# Substitutions in an antibody Fv against ribosomal protein eL30

The target is large ribosomal subunit protein eL30 from *Yarrowia lipolytica*.

Target sequence (residues cited without a prefix): MTAPKSKKSGDNVNAKLGLAIKSGKYTLGYKSTIKALRQGKAKLVIIAGNTPALRKSEIEYYAMLAKCTVHHFQGGNNELGTSCGRLFRVGAVTIMDAGDSDILTAELS

Starting Fv (prefixes H: for heavy and L: for light, each chain numbered sequentially): VH: QVQLVQSGAEVKKPGASVKVSCKASGYTFTDYLMHWVRQAPGQGLEWMGRIYPEVGETKYAPRLQDRVTMTRDTSTSTVYMELSSLRSEDTAVYYCARPEGGGSIAYWGQGTTVTVSS VL: DVVMTQSPLSLPVTLGQPASISCKSSQSLVDLGGDTRLHWFQQRPGQSPRRLIYKVSNRDSGVPDRFSGSGSGTDFTLKISRVEAEDVGVYYCMQSVQAVRTFGQGTRLEIK

This is the structural model for those sequences.
């Protein structure tokens, strides 16, 4: 009898995000995310779990207008920063070109 | 310059395994996926799977998932594709290939001919 | 898996004339970001495949402008405005909207 092994989507998202940062086009942070959404350049927005509610709501509003998918990261801005290969906290990440990454496939979750 | 150099031709009997290598140079090995695609004589292209060398994560075509294993050695910038329980239908040219921007495949190895015969 | 169906499978063409190759997918190739992940490859006789066009209509570096791609959703077309002798080979479409990539069957272009 084999115990079921759970595949965490967070681990898959981390690998996919890391590759998108290395091989694609992106921007980090709240202001640059709003700018990318307003310019129609955003393909996917990832919001850290501890992003302040007002900022989260504003990002979601602009993403709705831009018809851009929002992914709510299963972690705080510390963990999201690390997943982007950074030594600082990241509250939001915008993917403008996924490059070689599968982060924009239907399998994100 | 990006180069993908594959191991030499192989002749195998049904039921055996084959392991094809692909040595990468001219770029940062761990920054790109590596795909494997095969082509039977006179036939089209069949995607076999891909590996992300940074962490070793793989995705395989469902038809081959039970028989294919992809690995890498980051110290030699080499990926490996192993196909087990070989059949005559596995006779093909096997390519490693690296993507470049846009999520598509751009650089191809020279191909490795694997012949499975009794 | 996404099934990719090409037509015609064999395409004899007179030099200097246009050629058109169809690729149809079993489901939408639009990804989460709104990009359509359909790509075209050329394989000349005795050579490895080469990318021509990525994401429907973007020509790869070094690809002549007589090659163009179009389409949306599930229906796609590769066009060669004026076929040259060097265009002989097999053309494949491929989707990358799912992690499992799939190719069309290929279209063999030959000079009459």
């Amino acid at each position: 009898m084999t115990a079921p092994k759970s595949k965490k989507s967070g681990d898959n998202v981390n690998a996919k995000l890391g590759l998108a940062i290395k091989s694609g086009k992106y921007t980090l942070g709240y202001k640059s995310t709003i700018k990318a959404l307003r310019q129609g350049k955003a393909k996917l927005v990832i919001i850290a779990g501890n992003t302040p509610a007002l900022r989260k709501s504003e990002i979601e509003y602009y993403a709705m207008l831009a018809k851009c998918t929002v992914h709510h990261f299963q972690g705080g801005n510390n963990e999201l920063g690390t997943s982007c290969g950074r030594l600082f906290r990241v509250g939001a990440v915008t993917i403008m070109d996924a490059g070689d990454s599968d982060i924009l496939t239907a399998e994100l979750s | 310059q990006v180069q993908l150099v594959q191991s030499g031709a192989e002749v195998k009997k049904p039921g055996a395994s084959v392991k094809v290598s692909c040595k990468a140079s001219g770029y940062t090995f761990t920054d790109y996926l590596m795909h494997w695609v095969r082509q039977a004589p006179g036939q089209g292209l069949e995607w076999m799977g891909r590996i992300y060398p940074e962490v070793g994560e793989t995705k395989y075509a469902p038809r081959l998932q039970d028989r294919v294993t992809m690995t890498r050695d980051t110290s030699t910038s080499t990926v490996y594709m192993e196909l087990s329980s070989l059949r005559s239908e596995d006779t093909a040219v096997y390519y490693c290939a690296r993507p470049e921007g846009g999520g598509s495949i751009a650089y191809w190895g020279q191909g490795t001919t694997v012949t499975v015969s009794s | 898996d996404v099934v990719m169906t090409q037509s015609p499978l064999s395409l004899p063409v007179t030099l200097g004339q246009p050629a058109s190759i169809s690729c149809k997918s079993s489901q939408s190739l639009v990804d989460l970001g709104g990009d359509t992940r359909l790509h075209w490859f050329q394989q000349r006789p005795g050579q490895s495949p080469r990318r021509l066009i990525y994401k429907v209509s973007n020509r790869d570096s070094g690809v002549p402008d007589r090659f163009s791609g179009s389409g949306s959703g599930t229906d796609f077309t590769l066009k060669i405005s004026r076929v040259e002798a060097e265009d002989v080979g097999v053309y494949y479409c491929m989707q990358s909207v799912q992690a499992v990539r799939t190719f069309g069957q290929g279209t063999r272009l030959e000079i009459k």

Every structure and binding outcome described here is computed rather than measured.

## L:p.Ala99Gly

L:Ala99 in CDR-L3 only grazes target Asp102, Thr105 and Glu107. Its replacement by glycine is favored by the calculation, and this design becomes the incumbent, the best so far and the basis for further substitutions. The L:Gly99 backbone hydrogen-bonds to Glu107, possibly because losing the methyl group allows a closer approach.

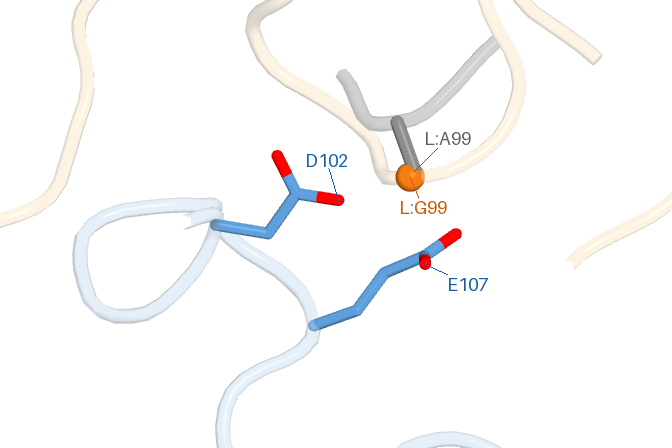
L:p.Ala99Gly with target Asp102 and Glu107, showing the old side chain in gray, the new in orange and target residues in blue. Each close-up shows one of several predicted models, with close polar atoms joined by dashes; a bond that most other predictions lack is treated as absent in the text.

## H:p.Leu33His

H:Leu33 in CDR-H1 rests against target Leu19. With histidine, computed binding goes up slightly, and the substitution is carried forward. The ring keeps the Leu19 contact and adds a hydrogen bond to the Asp100 backbone, suggesting that this site suits a side chain capable of both.

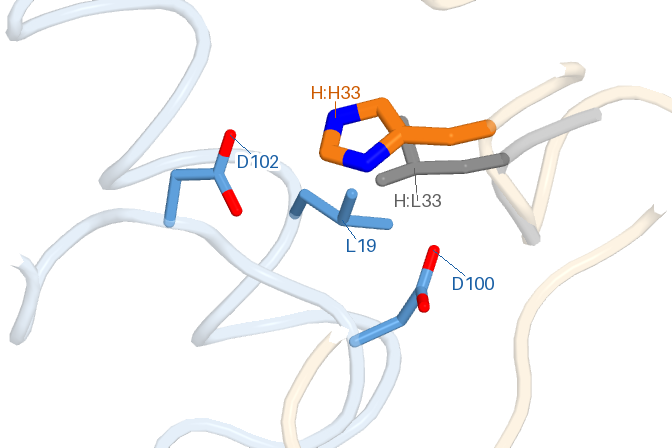
H:p.Leu33His with target Leu19, Asp100 and Asp102.

## L:p.Val30Leu

L:Val30 in CDR-L1 has no consistent contact with the target. Leucine leaves computed binding essentially unchanged, and the incumbent stays. The longer side chain likewise finds no partner, which probably explains the indifference.

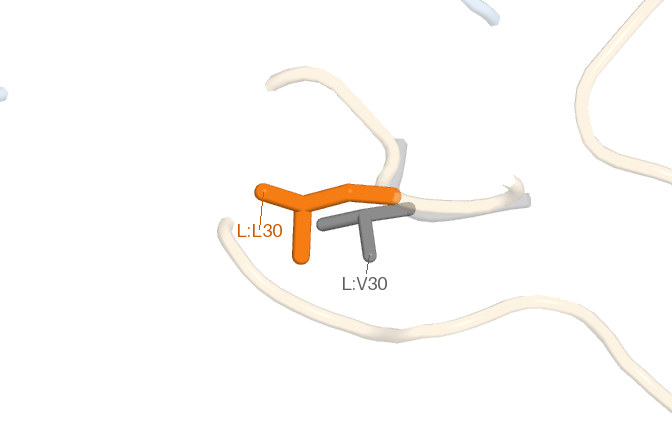
L:p.Val30Leu, with no target residue near enough to draw.

## H:p.Thr58Asn

H:Thr58 in CDR-H2 also lacks a stable target partner. The asparagine design is predicted to bind about as well and is not retained. H:Asn58 skims Lys8, Ser9 and Gly10. Other new contacts with Lys8 may be offset by light-chain losses at Leu104, Glu107 and Leu108.

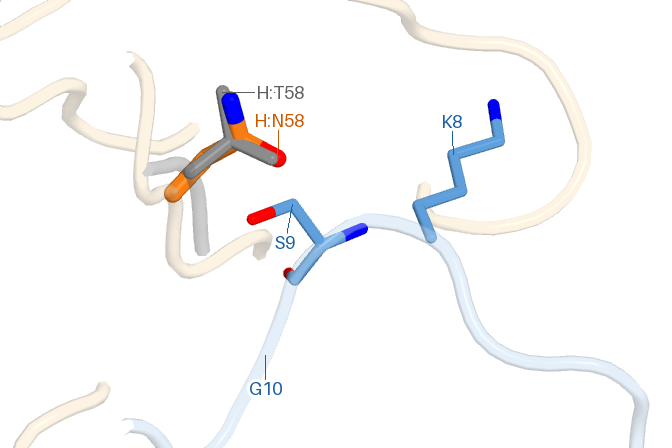
H:p.Thr58Asn with target Lys8, Ser9 and Gly10.

## L:p.Asp31Ile

L:Asp31 in CDR-L1 lies against target Leu104. Isoleucine is disfavored by the calculation, so aspartate stays. L:Ile31 touches both Leu104 and Thr105, but the L:Asp35 salt bridge to Lys43 and the L:Leu32 contact with Leu108 disappear. Aspartate may help position the loop for its neighbors.

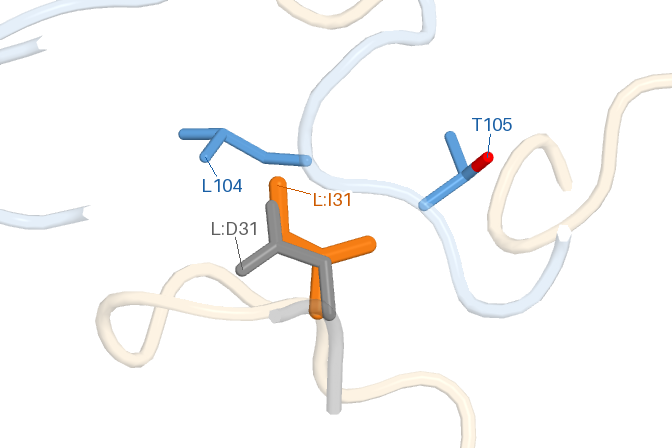
L:p.Asp31Ile with target Leu104 and Thr105.

## L:p.Leu32Ile

L:Leu32 in CDR-L1 contacts target Leu104, Leu108 and Ser109 and shares a main-chain hydrogen bond with Leu104. Isoleucine makes little difference to computed binding and is not adopted. It preserves that bond and meets Leu44, Leu104 and Leu108, so either isomer appears to suit this hydrophobic patch.

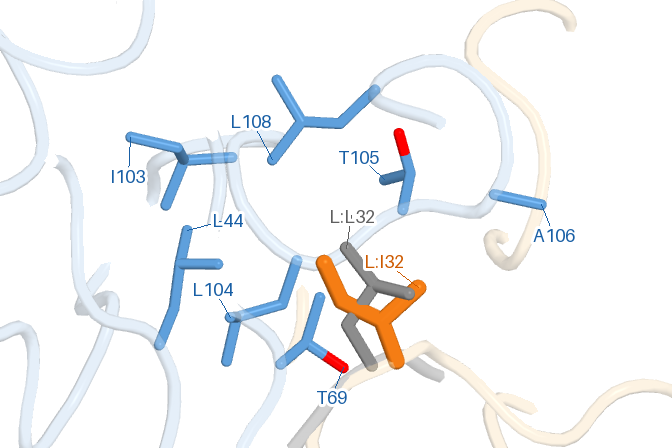
L:p.Leu32Ile with target residues including Leu44, Leu104 and Leu108.

## L:p.Val97Leu

L:Val97 in CDR-L3 forms a main-chain hydrogen bond with target Ala106. With leucine, computed binding goes down, and valine is kept. L:Leu97 retains the bond and adds packing against Ala106, while H:Glu57 loses Ala15. These contacts do not clearly explain the decline.

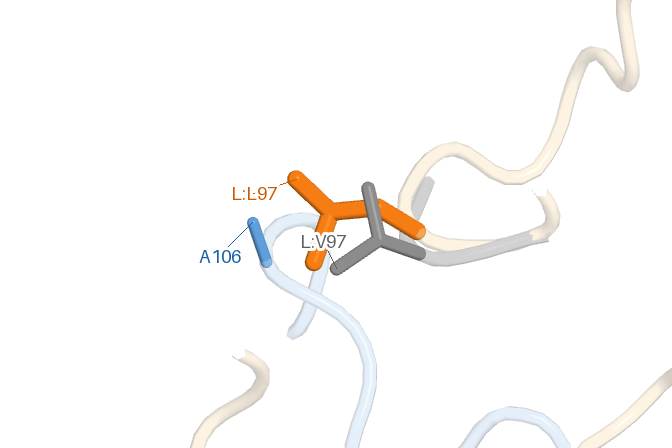
L:p.Val97Leu with target Ala106.

## H:p.Asp31Trp

H:Asp31 in CDR-H1 forms a salt bridge with target Lys22. Tryptophan is neither favored nor disfavored by the calculation, and the incumbent stands. The indole lies against Lys22, and this packing may roughly compensate for the lost charge pair.

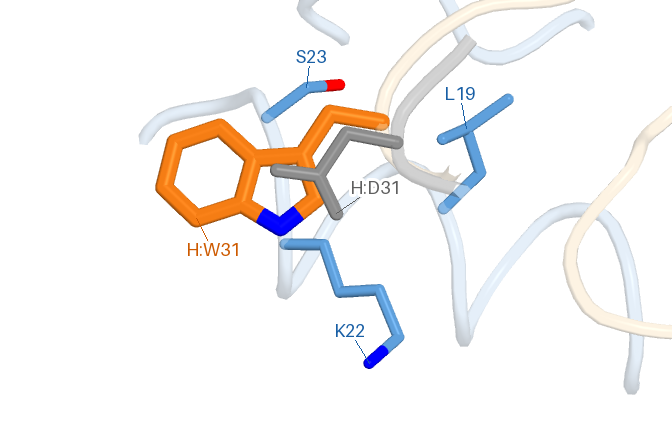
H:p.Asp31Trp with target Leu19, Lys22 and Ser23.

## H:p.Glu57Asp

H:Glu57 in CDR-H2 sits against target Ala15. Shortening it to aspartate leaves computed binding level, so glutamate remains. H:Asp57 keeps both the charge and the Ala15 contact, suggesting that exact length matters little.

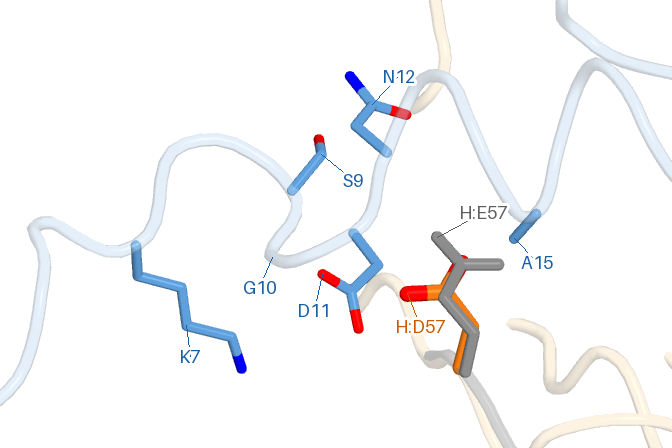
H:p.Glu57Asp with target residues including Asn12 and Ala15.

## H:p.Gly102Thr

H:Gly102 in CDR-H3 makes only marginal contact with target Gly99. The threonine design is predicted to bind slightly more tightly and becomes the incumbent. A main-chain hydrogen bond now joins H:Thr102 to Gly99. Being less flexible than glycine, threonine may steady the loop in a suitable conformation.

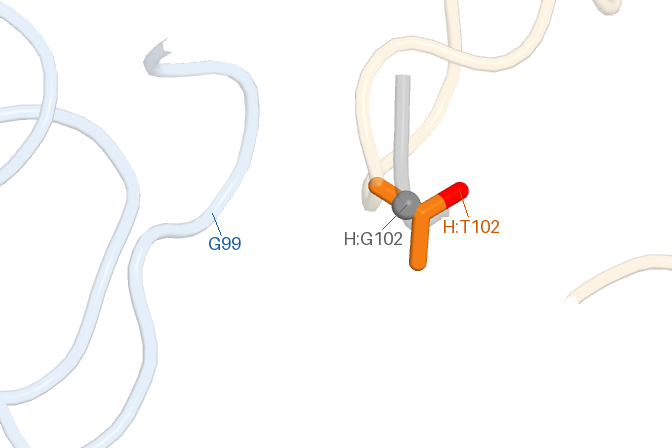
H:p.Gly102Thr with target Gly99.

## H:p.Asp31Trp on the H:Thr102 background

Tryptophan again replaces H:Asp31, which still pairs with target Lys22. This design is predicted to bind more weakly and is dropped. Packing against Lys22 replaces the salt bridge as before, but the new H:Thr102 bond to Gly99 is also lost, which may contribute to the different outcome.

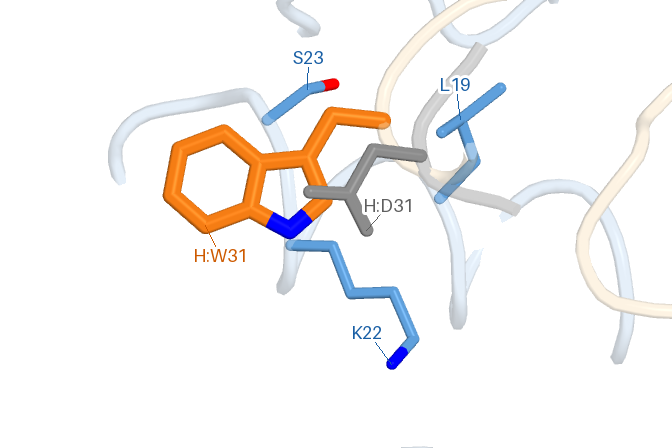
H:p.Asp31Trp with target Leu19, Lys22 and Ser23.

## L:p.Gly33Phe

L:Gly33 in CDR-L1 brushes target Lys43 and Leu104. Computed binding holds steady with phenylalanine, and glycine stays. The ring covers Lys43, Leu44 and Ile95 through Ala98, but the H:Lys59 salt bridge to Glu107 and the H:Thr102 bond to Gly99 are lost. Gains and losses may cancel.

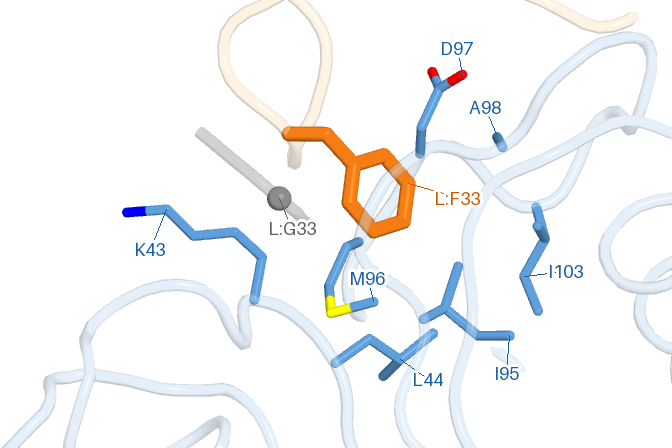
L:p.Gly33Phe with target Lys43, Leu44, Ile95 through Ala98, and Ile103.

## H:p.Arg50Asn

H:Arg50 in CDR-H2 makes a salt bridge with target Asp102. The calculation disfavors asparagine, and arginine is retained. Short, neutral H:Asn50 has no lasting target contact, and nearby packing against Ala15 and Leu19 is reduced. The charge pair probably anchors this part of the heavy chain.

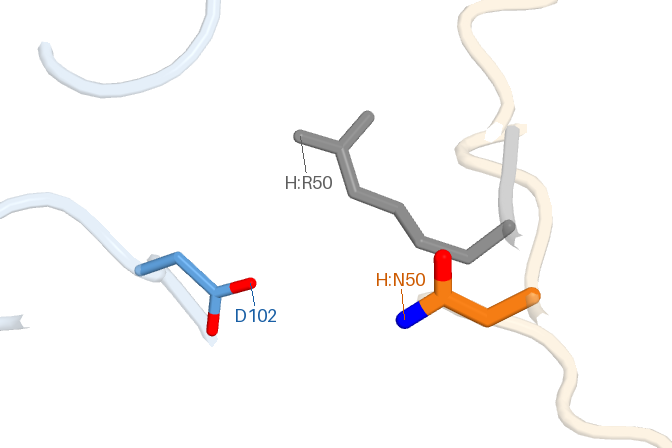
H:p.Arg50Asn with target Asp102.

## H:p.Lys59Arg

H:Lys59 in CDR-H2 pairs with target Glu107. Arginine gives similar computed binding and is not carried forward. The salt bridge persists, so either positive side chain appears adequate.

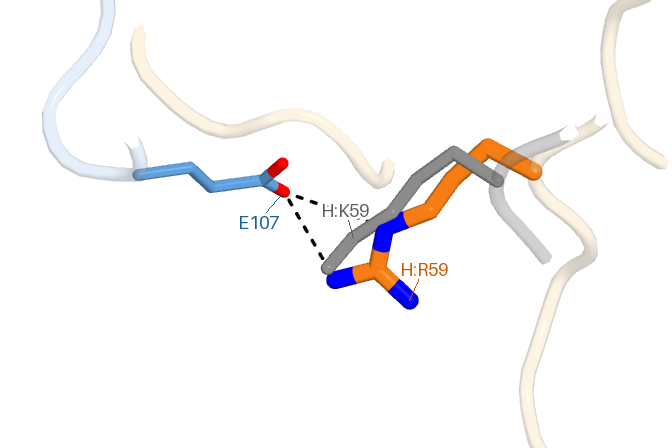
H:p.Lys59Arg with target Glu107.

## L:p.Val97Leu on the H:Thr102 background

Leucine again replaces L:Val97, whose backbone bonds to target Ala106. Computed binding goes down, and the incumbent is unchanged. L:Leu97 touches Ala106 without the hydrogen bond, and both H:Lys59 and L:Gly99 lose their links to Glu107. A compact, β-branched residue may support this loop better, although the leucine designs share no lost contact.

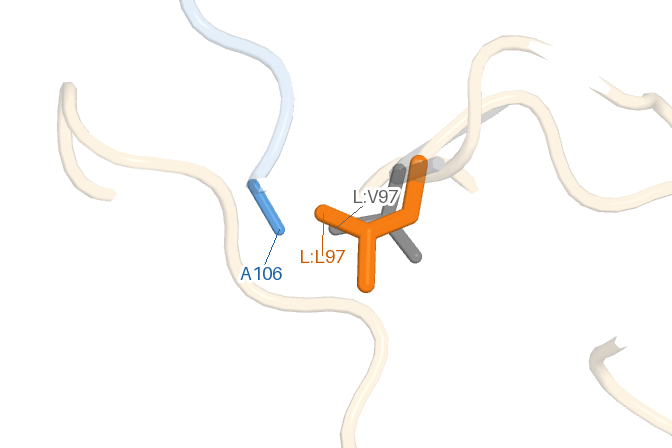
L:p.Val97Leu with target Ala106.

## H:p.Glu57Leu

Leucine replaces H:Glu57, the CDR-H2 neighbor of target Ala15. The design is predicted to bind more weakly and is set aside. H:Leu57 contacts Ser6 instead, and Glu107 loses its bonds to H:Lys59 and L:Gly99. Since aspartate is tolerated, this position seems to prefer an acidic, or at least polar, residue.

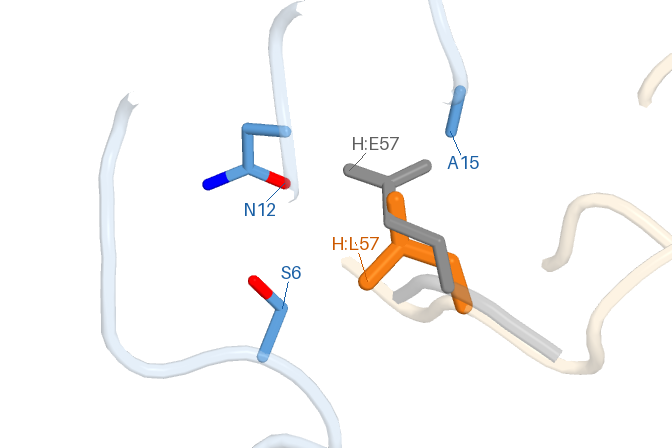
H:p.Glu57Leu with target Ser6, Asn12 and Ala15.

## L:p.Gly33Glu

Glutamate replaces L:Gly33, which lightly touches target Lys43 and Leu104. The calculation strongly disfavors it, and glycine remains. No reliable binding arrangement emerges, so contacts cannot explain the result. Because phenylalanine is tolerated, charge is a likelier cause than bulk, perhaps through repulsion from target Asp97.

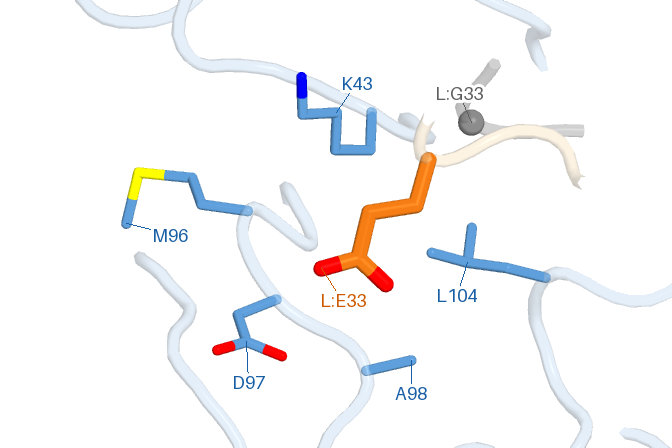
L:p.Gly33Glu with target Lys43, Met96, Asp97, Ala98 and Leu104.

## L:p.Leu32Ile on the H:Thr102 background

L:Leu32 now contacts target Leu104, Thr105 and Leu108. With isoleucine, computed binding is again about the same, and leucine stays. L:Ile32 keeps the main-chain bond to Leu104 and lies against Leu44 and Leu104, apparently an even exchange of packing.

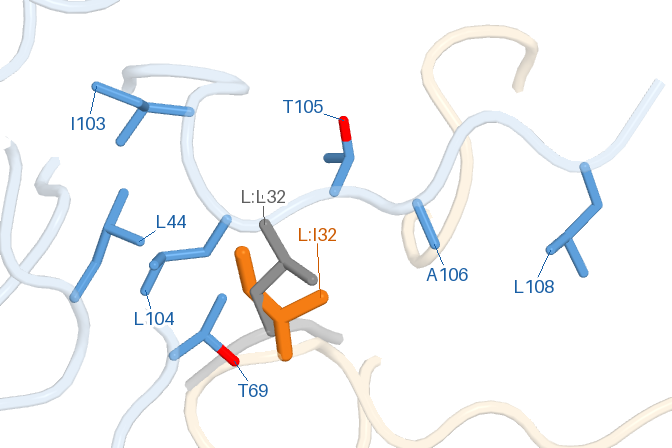
L:p.Leu32Ile with target residues including Leu44, Leu104, Thr105 and Leu108.

## L:p.Ala99Gly/H:p.Leu33His/H:p.Gly102Thr

The best design overall combines these three substitutions. It is predicted to bind far more tightly than the starting Fv, with moderate confidence in the modelled interface.

Final Fv: VH: QVQLVQSGAEVKKPGASVKVSCKASGYTFTDYHMHWVRQAPGQGLEWMGRIYPEVGETKYAPRLQDRVTMTRDTSTSTVYMELSSLRSEDTAVYYCARPEGTGSIAYWGQGTTVTVSS VL: DVVMTQSPLSLPVTLGQPASISCKSSQSLVDLGGDTRLHWFQQRPGQSPRRLIYKVSNRDSGVPDRFSGSGSGTDFTLKISRVEAEDVGVYYCMQSVQGVRTFGQGTRLEIK

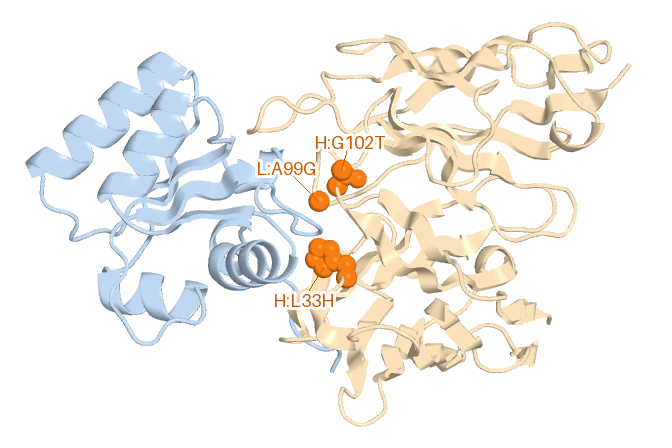
The final complex, with the target in pale blue, the binder in pale orange and substituted side chains as orange spheres.

## What the predictions favor against eL30

The predictions favor complementary charges: H:Arg50 and L:Arg101 for target Asp102, and H:Lys59 or arginine for Glu107. Acidic H:Asp31 and H:Glu54 meet Lys22, and L:Asp35 meets Lys43.

Packing centers on target Ala15 and Leu19, covered by the H:His33 and H:Tyr52 rings and acidic H:Glu57, and on Leu104, met by L:Asp31 and by L:Leu32 or isoleucine. H:Tyr52, H:Glu54, L:Asp35 and L:Arg101 are never varied, so their roles rest on modelled contacts alone.

Each retained substitution adds a hydrogen bond involving backbone: L:Gly99 with Glu107, H:His33 with Asp100 and H:Thr102 with target Gly99. Extra hydrophobic bulk brings no predicted gain. The calculations argue against exchanging H:Arg50 for a short neutral residue, placing hydrophobic residues at L:Asp31, H:Glu57 or, less consistently, H:Asp31, enlarging L:Val97 to leucine and, above all, replacing L:Gly33 with glutamate.